# Side-chain swaps in a minibinder against a TOBE domain-containing protein

The target was a TOBE domain-containing protein from a Kiritimatiellia bacterium.

Target sequence: MNFFTGTIEPAEGGLWFNEGGFRVRLSDELAARADAWSGKEVVFGIRPEDIADTLYVGNPAPDHCLKARVDVIEPMGAEVFIYFTTGRHSFVARMNTTEQAEVNQELSLIFSMKKAHLFHPETGARLA

Starting binder sequence: MSEAERERARRALIKRQRKIIEKAETPLEIFKLRAAAEKNVKDPKAGSTIFLILIERFDEIEAQ

Structure prediction before any mutation:
């Protein structure tokens, strides 16, 4: 699981995770768990397989998208592991589609927000 | 530094980090080790491998 430290913000009728360089809207389920954390620091988690290139997603939800720069590309058989940076955090995506991504290229990515997780920054416990 | 020396240094760093990460038993330890690696690991190839080891160890901890 990738981890990002950021803050919970109320905006546009929902709750958002603000990484500092990007923000993504929480699902209704995750927002219910995060309600008491508005304005507070949390750890956001997302697995490498729950990150996709928006180029291969029909009708990508803008509220779940971010931009990140390719740092390392590791082909591993039928899968490609791509290491990204936002400038604030580094993370790994596992992709099945071989886009001809290049090191230092900026890509638009989408998180599967129904698969996202929140953790307490001081205990590591999942937010209830 | 030669390419061979860089590769040896990379492997040694990964081996040291793997030993430390294997002993982590809590999500908080993983968060701290990830933050330290993000700050201190300058070689992107070493960084990517260390992050995958951290991801795997966290999943092992969660499955306990």
């Amino acid at each position: 699981m990738n981890f990002f430290t950021g803050t919970i913000e109320p905006a546009e009728g929902g709750l958002w995770f603000n990484e500092g360089g990007f923000r993504v809207r929480l699902s209704d389920e995750l927002a219910a768990r995060a309600d008491a954390w508005s304005g507070k620091e949390v750890v956001f988690g997302i697995r490498p397989e729950d990150i996709a290139d928006t180029l291969y997603v029909g009708n990508p939800a803008p509220d779940h998208c971010l931009k990140a720069r390719v740092d390392v590309i590791e082909p591993m058989g039928a899968e490609v592991f791509i290491y990204f940076t936002t400038g604030r955090h580094s993370f790994v995506a596992r992709m099945n589609t071989t886009e001809q991504a290049e090191v230092n290229q900026e890509l638009s990515l989408i998180f599967s927000m129904k698969k996202a997780h929140l953790f307490h920054p001081e205990t590591g416990a999942r937010l209830a | 530094m030669s390419e061979a020396e860089r590769e040896r240094a990379r492997r040694a760093l990964i081996k040291r980090q793997r030993k430390i990460i294997e002993k982590a038993e809590t999500p908080l330890e993983i968060f701290k080790l990830r933050a330290a690696a993000e700050k201190n690991v300058k070689d992107p190839k070493a960084g990517s491998t260390i992050f995958l080891i951290l991801i795997e160890r966290f999943d092992e901890i969660e499955a306990q």

All structures and binding effects described here were computed, not measured.

## L28N/F31T/E62Y

Against the starting design, which served as the first reference, L28N/F31T/E62Y was predicted to bind worse. On binder helix 2, L28 had rested against target E122, and F31 against target F3, V43, F119 and G124. On helix 3, E62 had formed a salt bridge with target R126. The variant gave up nonpolar surface and a charge together and could not be placed reliably, so no single swap could be blamed.

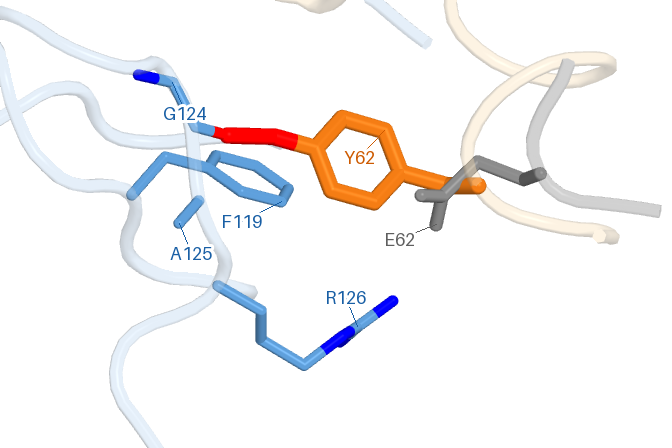
E62Y is shown near target F119, G124 and R126, with the old side chain gray, the new one orange and target residues blue. Only one of the repeated predictions is pictured each time, with dashes for its possible hydrogen bonds; the discussion ignores those that don't recur across predictions.

## L28E/R34L/E38N

L28E/R34L/E38N was computed to be unfavorable. In the reference, binder R34 lay against target F3 and hydrogen-bonded to the backbone of F3 and S90, while binder E38 contacted target H89 and the S90 backbone. Leucine cannot make side-chain hydrogen bonds, asparagine has less reach than glutamate, and E28 brought a negative charge toward target E122. Any of these might have contributed, but the binding mode was too uncertain to tell.

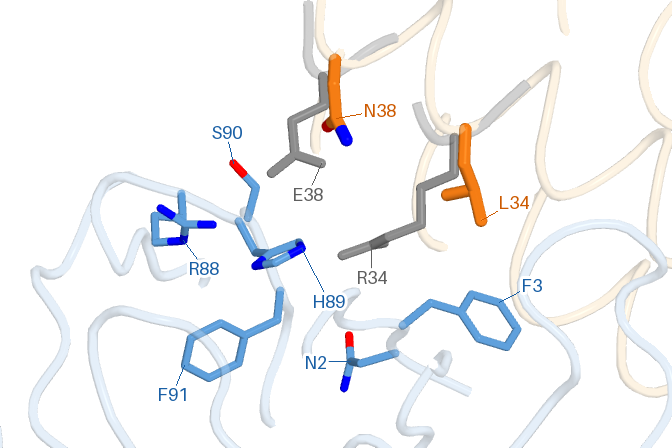
R34L and E38N are shown with target N2, F3, H89 and S90.

## F31Y

F31Y was predicted to destabilize the complex. Tyrosine adds only a hydroxyl to the ring that had nestled among target F3, V43, F119 and G124, yet no dependable arrangement of the chains emerged. This largely nonpolar site may have lacked room or a partner for the hydroxyl.

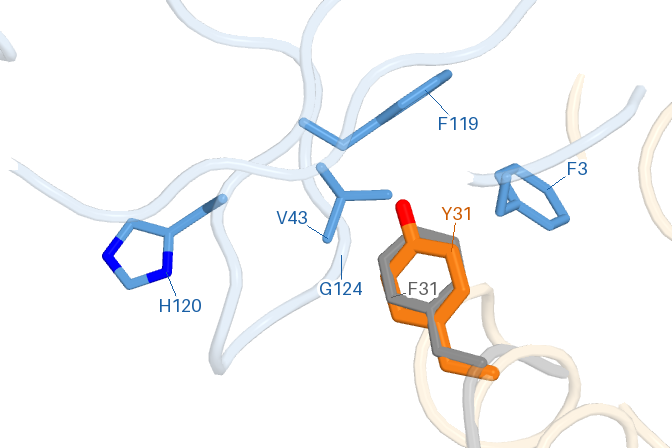
F31Y is shown among target F3, V43, F119 and G124.

## E62D

E62D left predicted binding essentially unchanged and was not retained. The shorter acid kept the salt bridge to target R126 and added one to target R47. Either carboxylate length apparently suited these arginines.

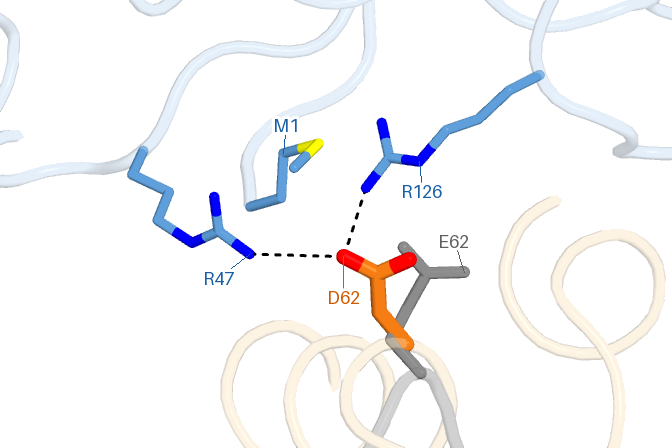
E62D is shown with target M1, R47 and R126.

## P27F/E38K/L52F

The P27F/E38K/L52F variant was inferior by the score. Binder P27 had touched target G124, E38 had engaged target H89 and S90, and L52 on helix 3 had leaned on target F81. With larger rings at 27 and 52 and a reversed charge at 38, its placement became uncertain, and the effects could not be separated.

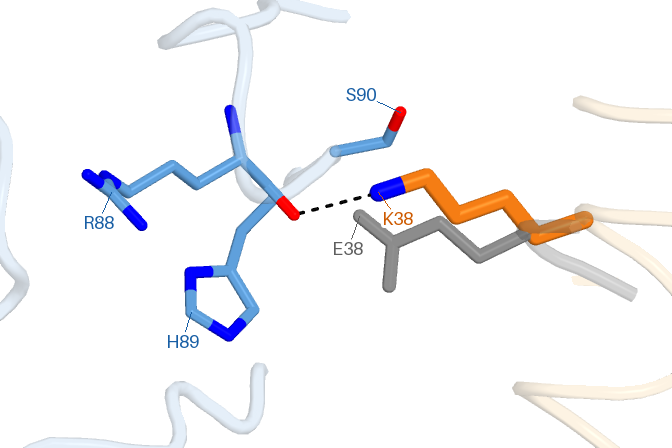
E38K is shown beside target R88, H89 and S90.

## F31N

F31N was predicted to diminish binding. A small polar amide replaced the binder ring that had covered target F3, V43 and F119, and the model did not settle on a trustworthy complex. As with tyrosine, polarity seemed a poor match for this patch, here compounded by lost bulk.

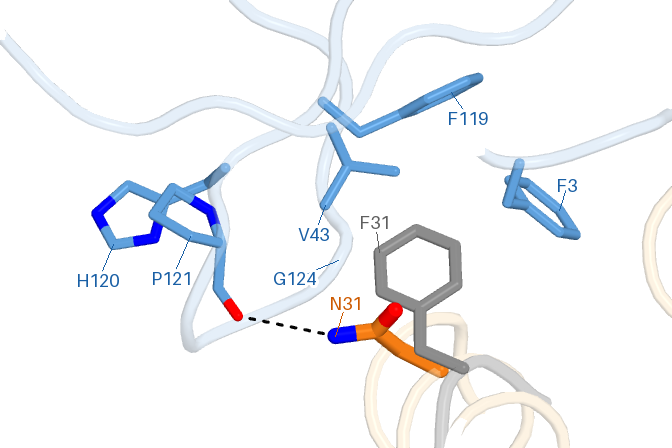
F31N is shown with target F3, V43, F119 and G124.

## P27L

P27L was computed to be about neutral, and the reference stood. Leucine kept the contact with target G124 and reached target F119. Binder I30, F51 and D59 gained contacts with target F3, F91 and the M1 backbone, respectively, while binder F31, E38 and I55 lost theirs with target F119, H89 and V92. These gains and losses may have cancelled.

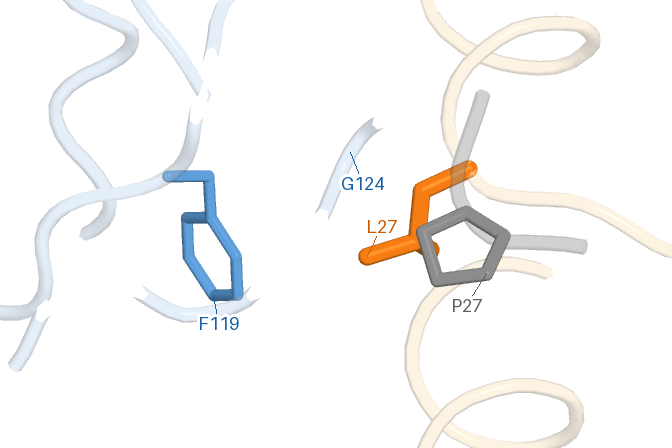
P27L is shown next to target F119 and G124.

## P27T/R34Y/F51A

P27T/R34Y/F51A was predicted to bind far better and became the reference. Binder T27 contacted target F119 as well as G124. Y34 lost arginine's hydrogen bond to the target F3 backbone but kept the one to S90 and the packing on F3, and it both packed against and hydrogen-bonded to target N2. On helix 3, F51 had rested on target S90, whereas A51 only grazed target Y83 and V92.

Binder I30 also met target F3 and binder P44 met target D71, while binder I55 left target M1. Removing the ring at 51 may have let the helices seat differently, but the gain belonged to the swaps as a set.

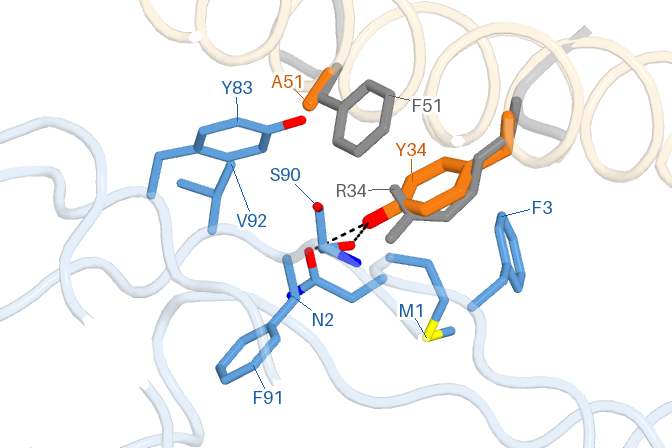
R34Y and F51A are shown with target N2, F3, Y83, S90 and V92.

## Y34M

Y34M was predicted to destabilize the complex severely, and no reliable structure of it was obtained. Methionine offers nonpolar surface but cannot replace tyrosine's hydrogen bonds to target N2 and the S90 backbone. Since arginine had also bonded to this strand region, the binder probably needed a hydrogen-bond donor at 34.

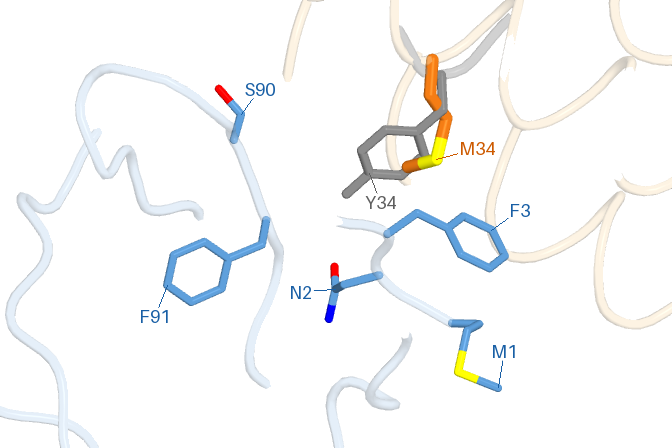
Y34M is shown with target N2, F3 and S90.

## L28K/I30V/F58L

L28K/I30V/F58L was far inferior by the score. Binder L28 had contacted target E122, I30 had lain against target F3, and F58 on helix 3 had covered target M1, F3 and F119. Shrinking both residues next to F3 plausibly loosened the hydrophobic packing, although the variant's position was unresolved and the new lysine might also have mattered.

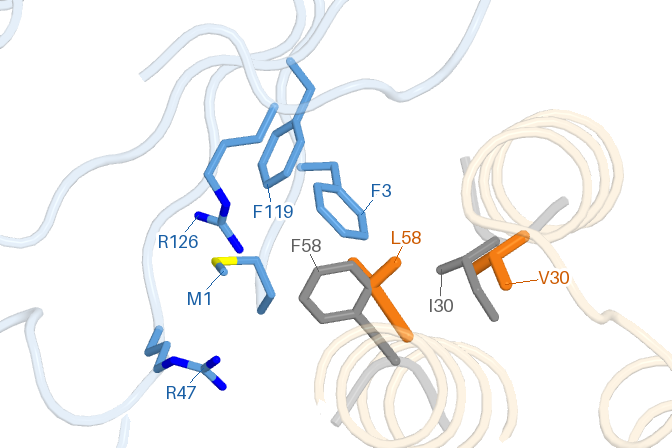
F58L and I30V are shown with target M1, F3 and F119.

## F31L

Binding was predicted to be much worse with F31L. Leucine still touched target F3 but no longer reached V43, F119 or G124. Binder T27 and I30 lost contact with target G124 and F3, respectively, and new contacts of binder L28 with target G124 and binder I55 with target M1 did not compensate. Hydrophobicity alone appeared insufficient: the site seemed to need phenylalanine's broad, unsubstituted ring.

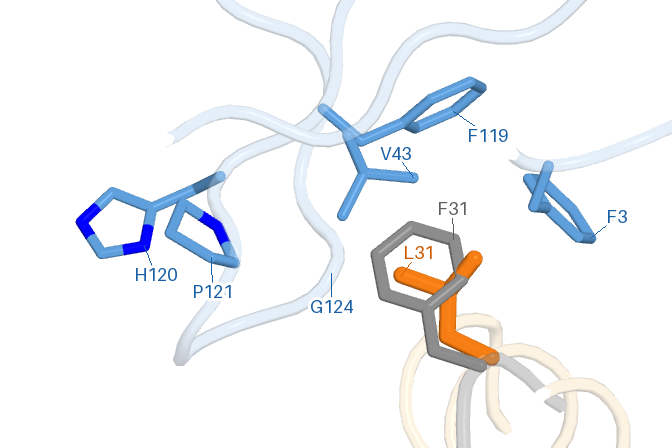
F31L is shown among target F3, V43, F119 and G124.

## S48D

S48D was computed to be strongly unfavorable, leaving the binding mode undefined. Binder S48 on helix 3 had sat against target V72 and Y83. Aspartate would bring a charge onto that largely nonpolar surface and close to target D71 and E74, so desolvation and repulsion were plausible causes.

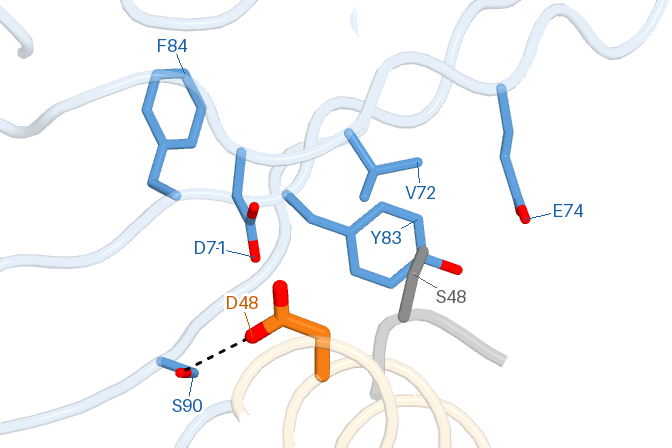
S48D is shown with target D71, V72, E74 and Y83.

## K42E

K42E was predicted to boost binding and was carried forward. Neither lysine nor glutamate at this binder loop position made a lasting contact with the target. Binder I55 regained its contact with target M1, but the contacts offered no clear explanation for the gain.

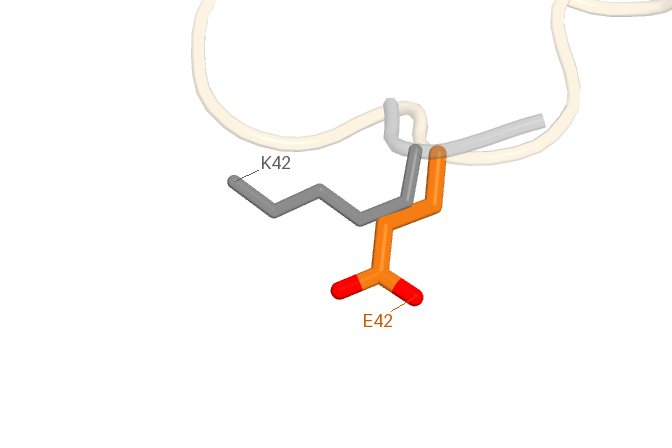
K42E is shown with no target residue close enough to be drawn.

## S48F

S48F was predicted to stabilize the complex and joined the reference. Where serine had touched only target V72 and Y83, phenylalanine also reached target E74, F81 and V92. The backbone of binder G47 gained a hydrogen bond to target Y83, though binder I55 again left target M1. The ring probably covered a hydrophobic surface that serine had underfilled and aspartate had mismatched.

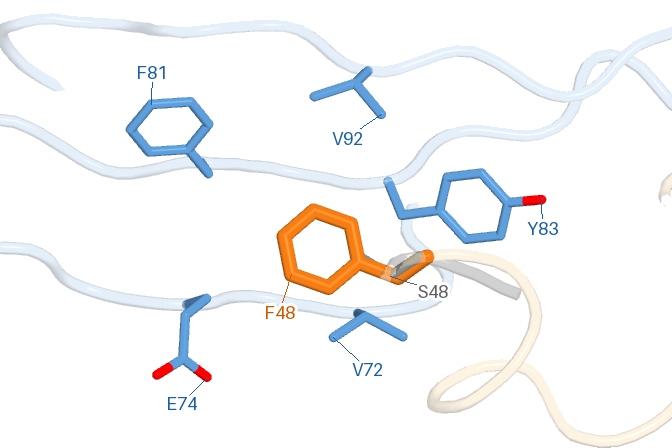
S48F is shown with target V72, E74, F81, Y83 and V92.

## Y34K

Y34K was about level with the reference by the score and was not adopted. Lysine gave up target N2 but lay against target F3 and hydrogen-bonded to the backbone of F3 and S90, as arginine had. Binder A51 settled against target Y83, while binder I55 lost target P48. Set beside methionine, this suggested that a long side chain with a donor mattered more than aromaticity.

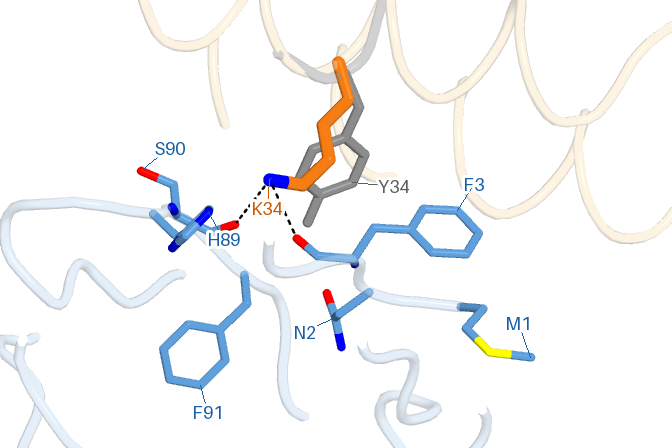
Y34K is shown with target N2, F3 and S90.

## L28A

L28A made no appreciable difference to predicted binding, so leucine stayed. It had packed against target E122 and T123, whereas alanine merely brushed these and G124. Binder T27 also lost target F119, and binder I55 lost target P48. Packing at 28 against this target loop therefore seemed dispensable.

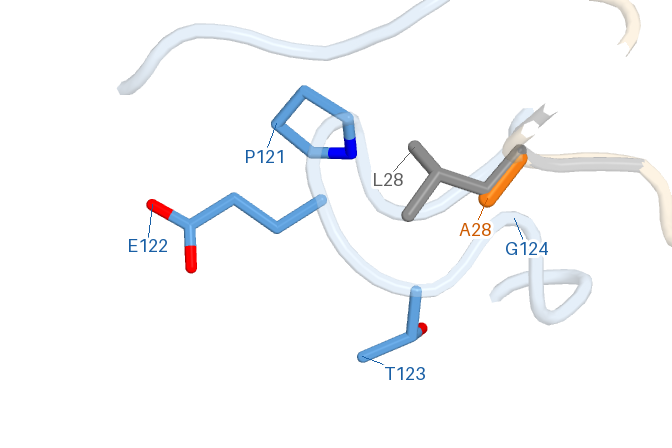
L28A is shown beside target E122, T123 and G124.

## E38K

On its own, E38K was computed to be roughly neutral and was not kept. Glutamate had contacted target H89 and the S90 backbone. Lysine stayed against H89 and hydrogen-bonded to target T85, S90 and the G87 backbone. Binder Y34 meanwhile traded its interactions with target N2 and the S90 backbone for a hydrogen bond to the M1 backbone. Either charge was tolerated in this background, which hinted that P27F or L52F had been the liability in the earlier combination.

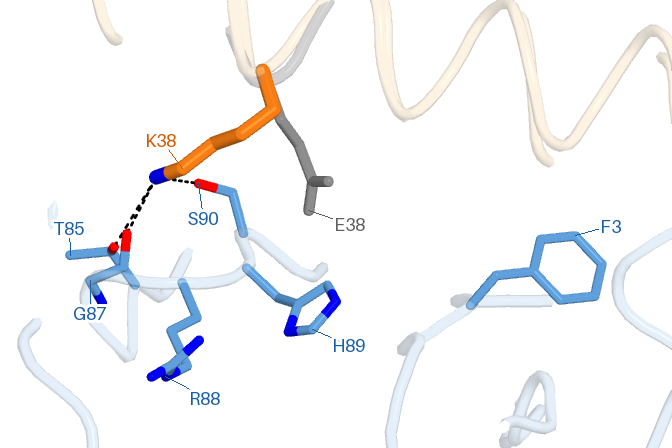
E38K is shown with target T85, G87, H89 and S90.

## The final design and what the target favored

The best design carried P27T/R34Y/K42E/S48F/F51A. It was predicted to bind far better than the starting design, with a confidently modelled interface.

Final binder sequence: MSEAERERARRALIKRQRKIIEKAETTLEIFKLYAAAEKNVEDPKAGFTIALILIERFDEIEAQ

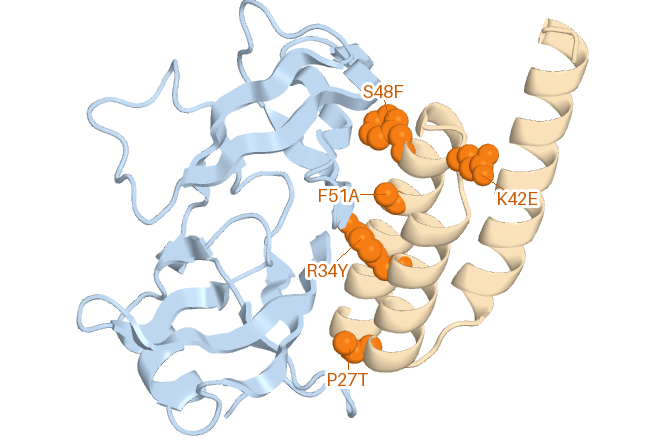
The final complex is shown with the target pale blue, the binder pale orange and the side chains that differ from the start as orange spheres.

The predictions favored hydrophobic coverage of two target surfaces. The patch around target F3, V43 and F119 called for phenylalanine at binder 31, flanked by T27, I30 and F58. The strand surface of target V72, F81, Y83 and V92 favored phenylalanine at binder 48, with L52 and I55 packing nearby. Binder 34 did best with a long hydrogen-bond donor, tyrosine or lysine, facing the target around F3 and S90.

Binder D59 and E62 paired with the target arginines, R47 and R126, and either acid served at 62. Binder 28 tolerated alanine, and 38 either charge. Glutamate was preferred to lysine at 42 for unclear reasons, while T27 and A51 were supported only together with Y34. The predictions argued against smaller or more polar side chains at binder 31, a side chain without a donor at 34, and aspartate at 48.